Student: Which surface of the target does this nanobody cover? The target is a ChrR-like cupin domain-containing protein from Rathayibacter, possibly just one domain of it.

Target sequence: MLNQSEHSVPVLFRTLANGGFGESALTFEPLTSDGRSGVEIHRLYTAAETGGSAAAVVRYLPGATAKTHRHTGHELIYVVSGELETEAGRHPAGSLLSLSPDSVHTPRSPLGCLALVVWEKAVQPL

Starting nanobody: DVQLQESGGGLVQAGGSLRLSCAASGSINKNTVLGWWRQAPGKEREFVARISMSGIAFLADSVKGRFTISIDSAENTLALQMNRLKPEDTAVYYCFALSLVFYWGQGTQVTVSS

Tutor: It covers a largely hydrophobic patch where the target's loops around F21, P62 and L111 meet strands carrying R59, S81 and L114. Numbering runs sequentially along each chain, without an antibody scheme. Every structure and binding outcome here comes from computation, not experiment.

Student: Binder N31, in CDR1, hydrogen-bonds to the target's L26 backbone and, through its own backbone, to R59. What does N31H do to complex formation?

Tutor: It is predicted to leave it unaffected. Histidine keeps the R59 bond and trades the other for packing on target T27 and F28, apparently an even exchange.

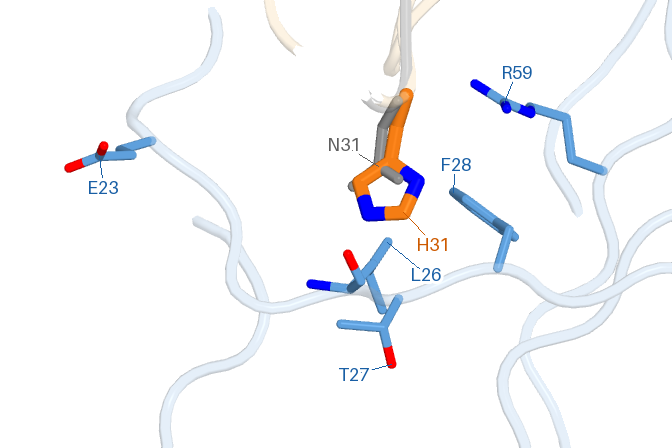
N31H near target L26, T27, F28 and R59, with the old side chain gray, the new one orange and target residues blue. Each close-up shows one of several predicted models, with close polar atoms joined by dashes; the discussion ignores those that don't recur across predictions.

Student: N29, also in CDR1, hydrogen-bonds to target E23. What is the expected affinity change for N29V?

Tutor: None to speak of. Valine makes no lasting contact, and binder N31 loses its bond to target L26, so both bonds seem dispensable.

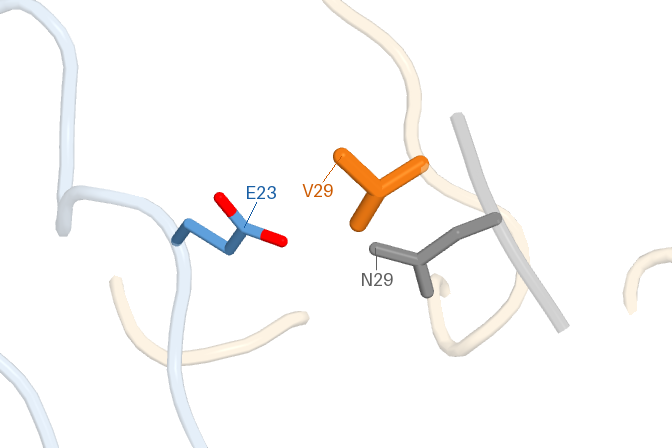
N29V beside target E23.

Student: In CDR3, L100 packs against target F13, F21 and L114, and its backbone bonds to S81. What should L100K do?

Tutor: It is expected to diminish binding. The variant has no reliably predicted placement, so I can't describe its contacts. Burying a charge among those hydrophobic residues is probably costly.

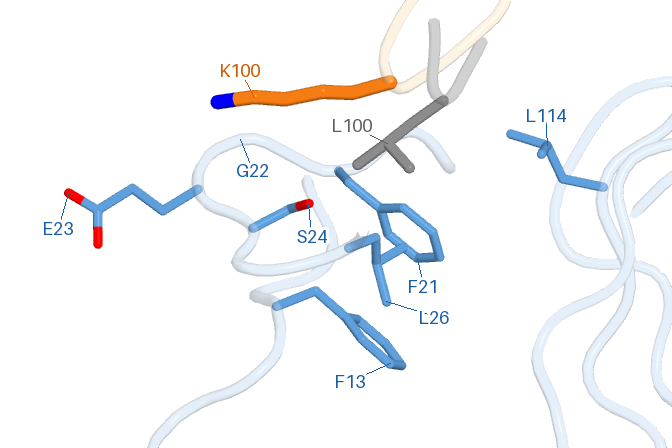
L100K with target residues including F13, F21 and L114.

Student: Y103, in CDR3, has no stable contact with the target. True or false: Y103I strengthens binding.

Tutor: True, predicted binding improves, and this becomes the parent sequence. Isoleucine packs on target F21, as binder V2 and T32 now do, while L100 and V101 leave it. Binder N29 also bonds to the target's G22 backbone. The smaller side chain may let the binder settle differently around F21.

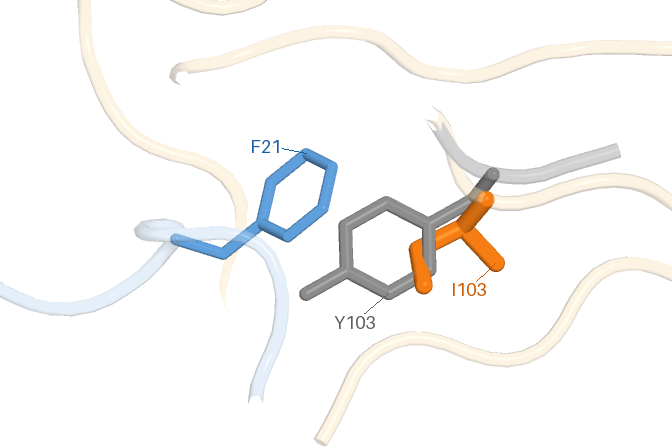
Y103I beside target F21.

Student: S27, in CDR1, only grazes target F21. How does S27L affect complex formation?

Tutor: No change is predicted. Leucine also just grazes the ring, so its extra hydrophobic surface seems to go unused.

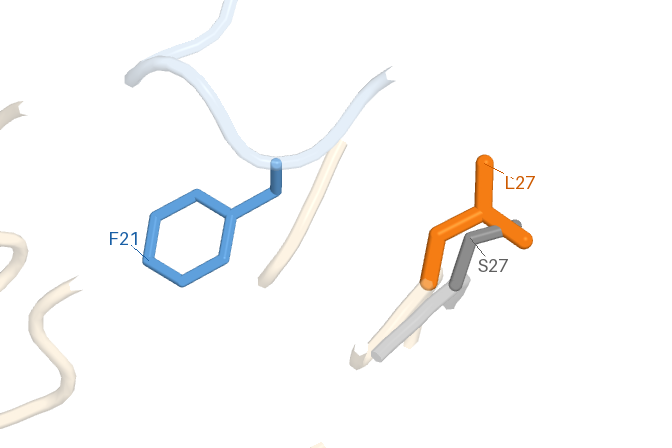
S27L beside target F21.

Student: L98, in CDR3, now makes only light contact with target F21, R59, L61 and P62. What affinity change is expected for L98F?

Tutor: An increase, so L98F joins Y103I in the parent sequence. Phenylalanine packs against target R59, L61 and C113, probably filling space that leucine leaves open. Binder V101 also reaches target S81, though W37 loses contact with target L111.

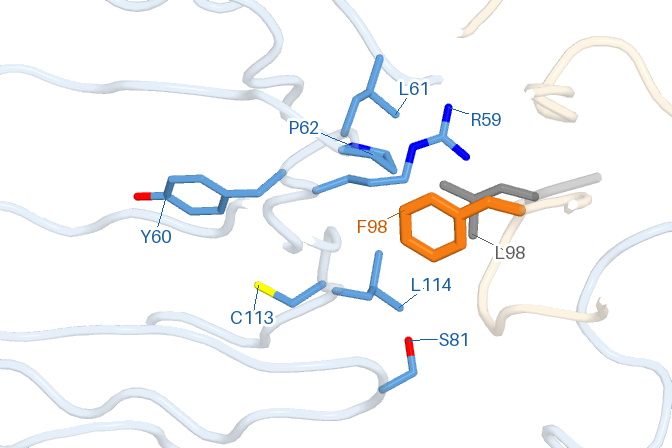
L98F among target residues including R59, L61 and C113.

Student: In this parent sequence, N31 bonds to target L26 and R59 and rests against F28. What is the expected effect of N31L?

Tutor: Predicted binding is much weaker. Leucine holds no contact, the binder shifts, and its V2 and N29 lose their hold on the target's G20–F21 loop. Since histidine is tolerated, a purely hydrophobic side chain may disturb how CDR1 sits.

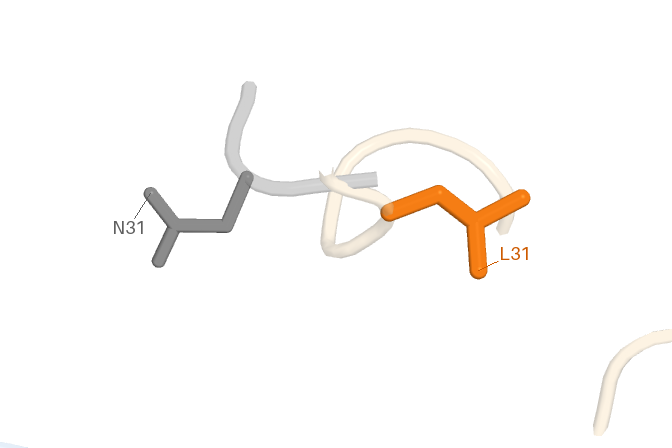
N31L, with the old binder overlaid on the new pose and no target residue near enough to draw.

Student: F98 lies against target R59, L61 and C113. True or false: F98Y strengthens binding.

Tutor: False; modelled binding gets weaker. Tyrosine packs on target R59, L61 and P62 and even hydrogen-bonds to the backbone of C113 and L114. Those bonds may not repay the cost of stripping water from the hydroxyl and fitting it in.

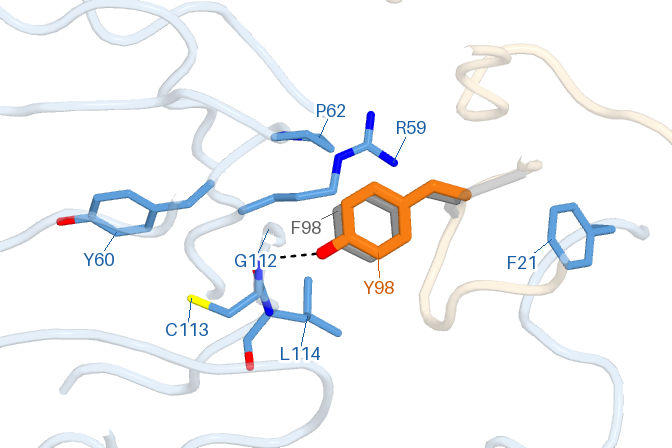
F98Y among target residues including R59, C113 and L114.

Student: K30, in CDR1, brushes target L26 and T27. What is the prediction for K30Y?

Tutor: Complex formation should be unaffected. Tyrosine only skims target S24, L26 and T27, suggesting a position at the rim.

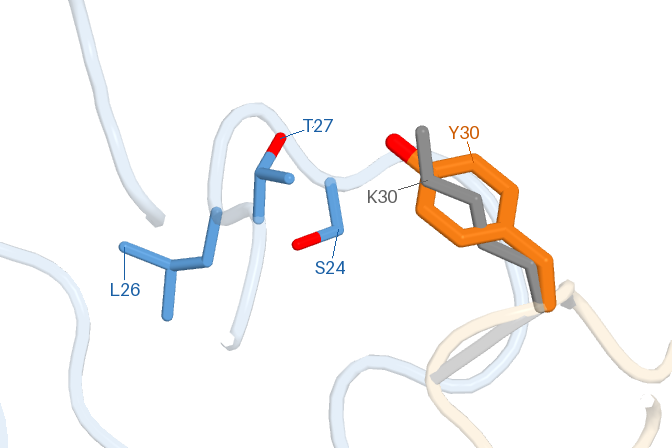
K30Y near target S24, L26 and T27.

Student: I28, in CDR1, is just within reach of target F21. What is the expected affinity change for I28L?

Tutor: Essentially none. Leucine packs on F21, but binder N29 loses a backbone bond to that residue, so gains and losses may cancel.

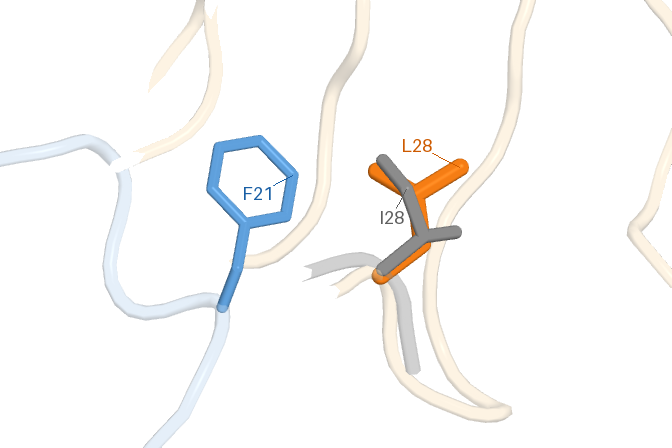
I28L beside target F21.

Student: S99, in CDR3, packs on target G20 and F21, bonds to the G20 backbone, and uses its own backbone to bond to R59. What should S99F do?

Tutor: It is expected to enhance binding, and it enters the parent sequence. The ring keeps the R59 bond and packs against target G20, F21, S24 and F28. Binder D1 gains target N18, and I28 gains F21. The added packing seems to outweigh the hydrogen bonds that serine and binder N29 give up.

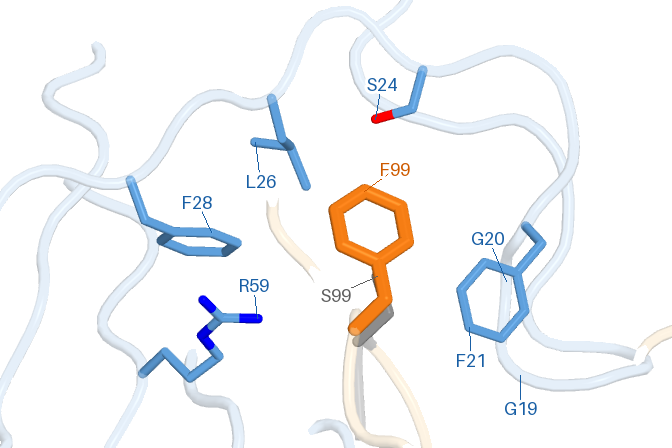
S99F among target residues including G20, F21, S24 and F28.

Student: V101, in CDR3, now sits against target L16, G19 and S81, with a backbone bond to G19. True or false: V101R strengthens binding.

Tutor: False; predicted binding weakens. Arginine keeps those contacts and adds a bond to the target's L16 backbone, but binder I28 and N31 lose contacts. A long, charged side chain may fit poorly here.

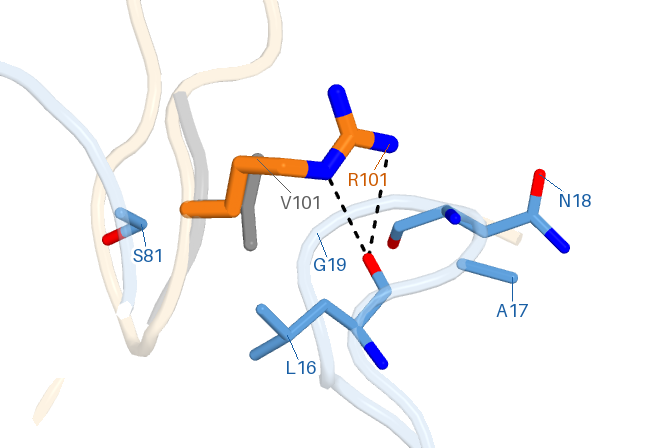
V101R near target L16, G19 and S81.

Student: N31 still bonds to target L26 and R59. How does N31S affect complex formation?

Tutor: The prediction is unchanged. Serine keeps only the backbone bond to R59. Asparagine, histidine and serine all preserve that bond and leucine doesn't, so it probably matters more than the one to L26.

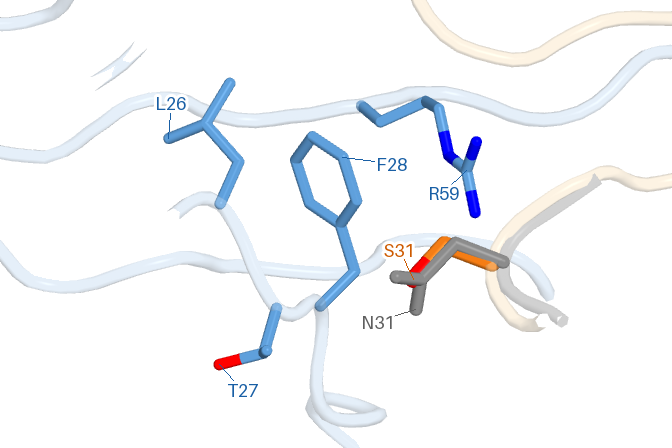
N31S near target L26, T27, F28 and R59.

Student: F102, in CDR3, covers target P62, L111 and G112. What affinity change is expected for F102V?

Tutor: Nothing appreciable. Valine hardly reaches P62 and L111, but binder F98 picks up target P62 and G112, which may compensate.

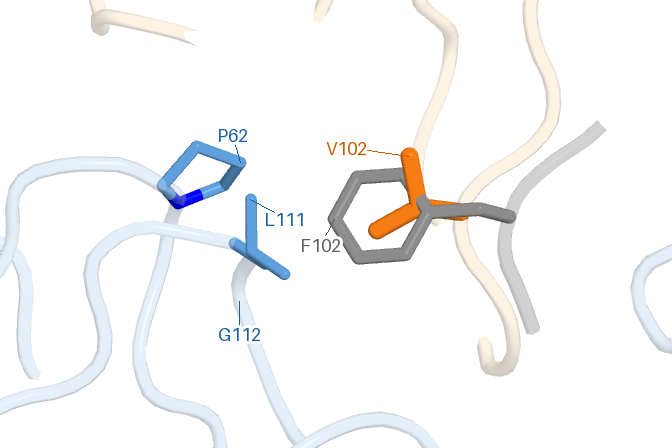
F102V near target P62, L111 and G112.

Student: And V101F, replacing the valine that rests on target L16, G19 and S81?

Tutor: It is expected to reduce binding. The ring keeps target G19 and S81 and reaches V80, but loses L16, as does binder L100. With arginine also disfavoured, this site seems to prefer a compact residue.

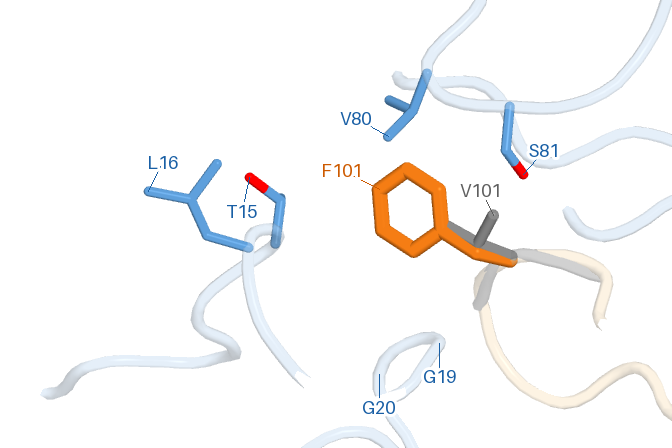
V101F near target L16, G19, V80 and S81.

Student: F96, in CDR3, packs against target P62. True or false: F96I strengthens binding.

Tutor: False; computed binding gets weaker. Isoleucine makes no lasting contact. Aromatic rings pack well on proline, and the shorter, branched side chain probably cannot reach it.

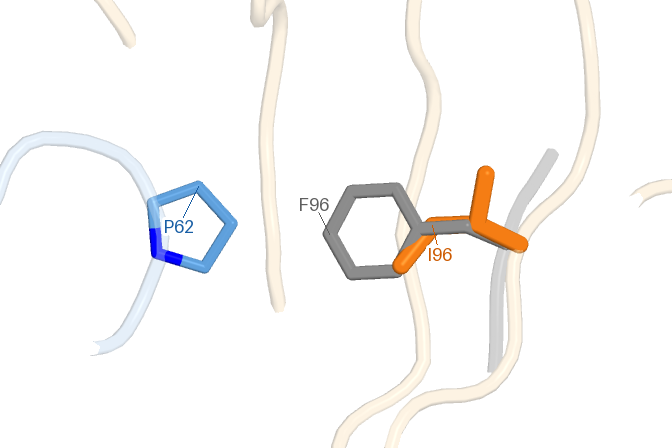
F96I beside target P62.

Student: L100 now nestles among target F13, L16, G20, L26, F28 and L114, with backbone bonds to G19 and S81. What is predicted for L100M?

Tutor: Complex formation is predicted to stay about the same. Methionine keeps all of those except F28. Given the lysine result, the pocket appears to need hydrophobic character more than leucine's exact shape.

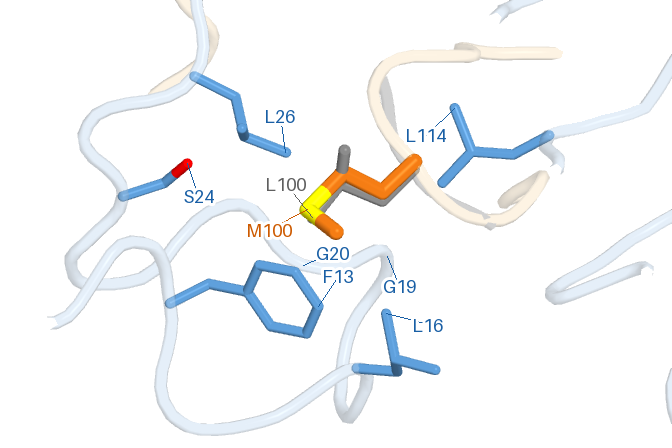
L100M among target residues including F13, L16, L26 and L114.

Student: F99 lies against target G20, F21, S24 and F28. What is the expected affinity change for F99Y?

Tutor: None to speak of. Tyrosine keeps the packing and bonds to target S24 and the L26 backbone, while binder N31 loses its own bond to L26. The ring seems to be what counts.

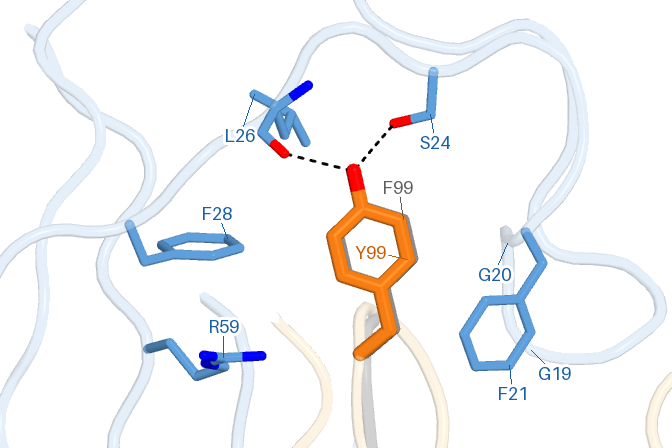
F99Y among target residues including F21, S24, L26 and F28.

Student: R50, in CDR2, packs on target L61 and hydrogen-bonds to the P62 backbone. What should R50I do?

Tutor: It is expected to diminish binding sharply. Isoleucine packs on L61 and P62 but cannot make the hydrogen bond. That loss is a plausible cause, though the contacts alone don't explain so large a drop.

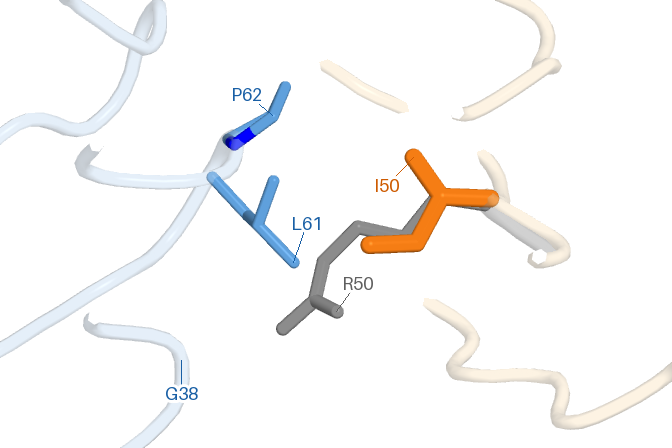
R50I near target G38, L61 and P62.

Student: Which design comes out best overall?

Tutor: The one carrying Y103I, L98F and S99F, all in CDR3. It is predicted to bind far better than the starting nanobody, with a confidently modelled interface.

Final sequence: DVQLQESGGGLVQAGGSLRLSCAASGSINKNTVLGWWRQAPGKEREFVARISMSGIAFLADSVKGRFTISIDSAENTLALQMNRLKPEDTAVYYCFAFFLVFIWGQGTQVTVSS

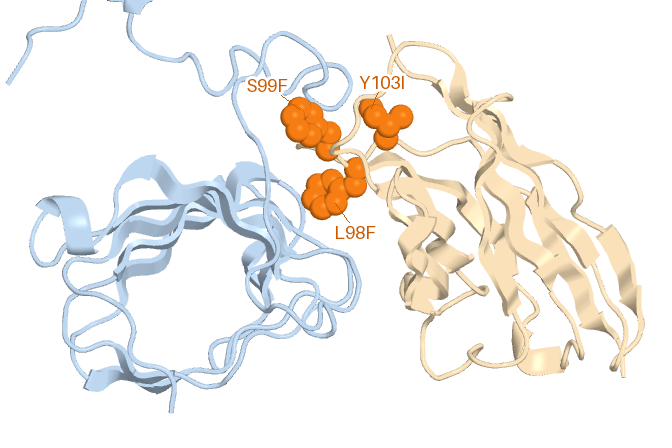
The final complex, with the target pale blue, the binder pale orange and side chains that differ from the start as orange spheres.

Student: So what does this target want from a binder?

Tutor: The predictions favour a hydrophobic CDR3 held in place by backbone bonds to target G19, R59 and S81. On the binder, they favour phenylalanine at 96 against target P62, phenylalanine at 98 against R59, L61 and C113, and either phenylalanine or tyrosine at 99 against F21 and F28. Binder position 100 suits leucine or methionine, 101 a compact valine, and 103 isoleucine over tyrosine. Outside CDR3, they favour arginine at 50 and a polar residue at 31 that preserves the backbone bond to target R59. Binder positions 27 to 30 and 102 tolerate the edits tried.

They disfavour lysine at 100, bulky residues at 101, a hydroxyl on the ring at 98, leucine at 31, and isoleucine at 50 or 96. Extra hydrogen bonds alone bring no predicted gain here; the improvements come with better hydrophobic packing.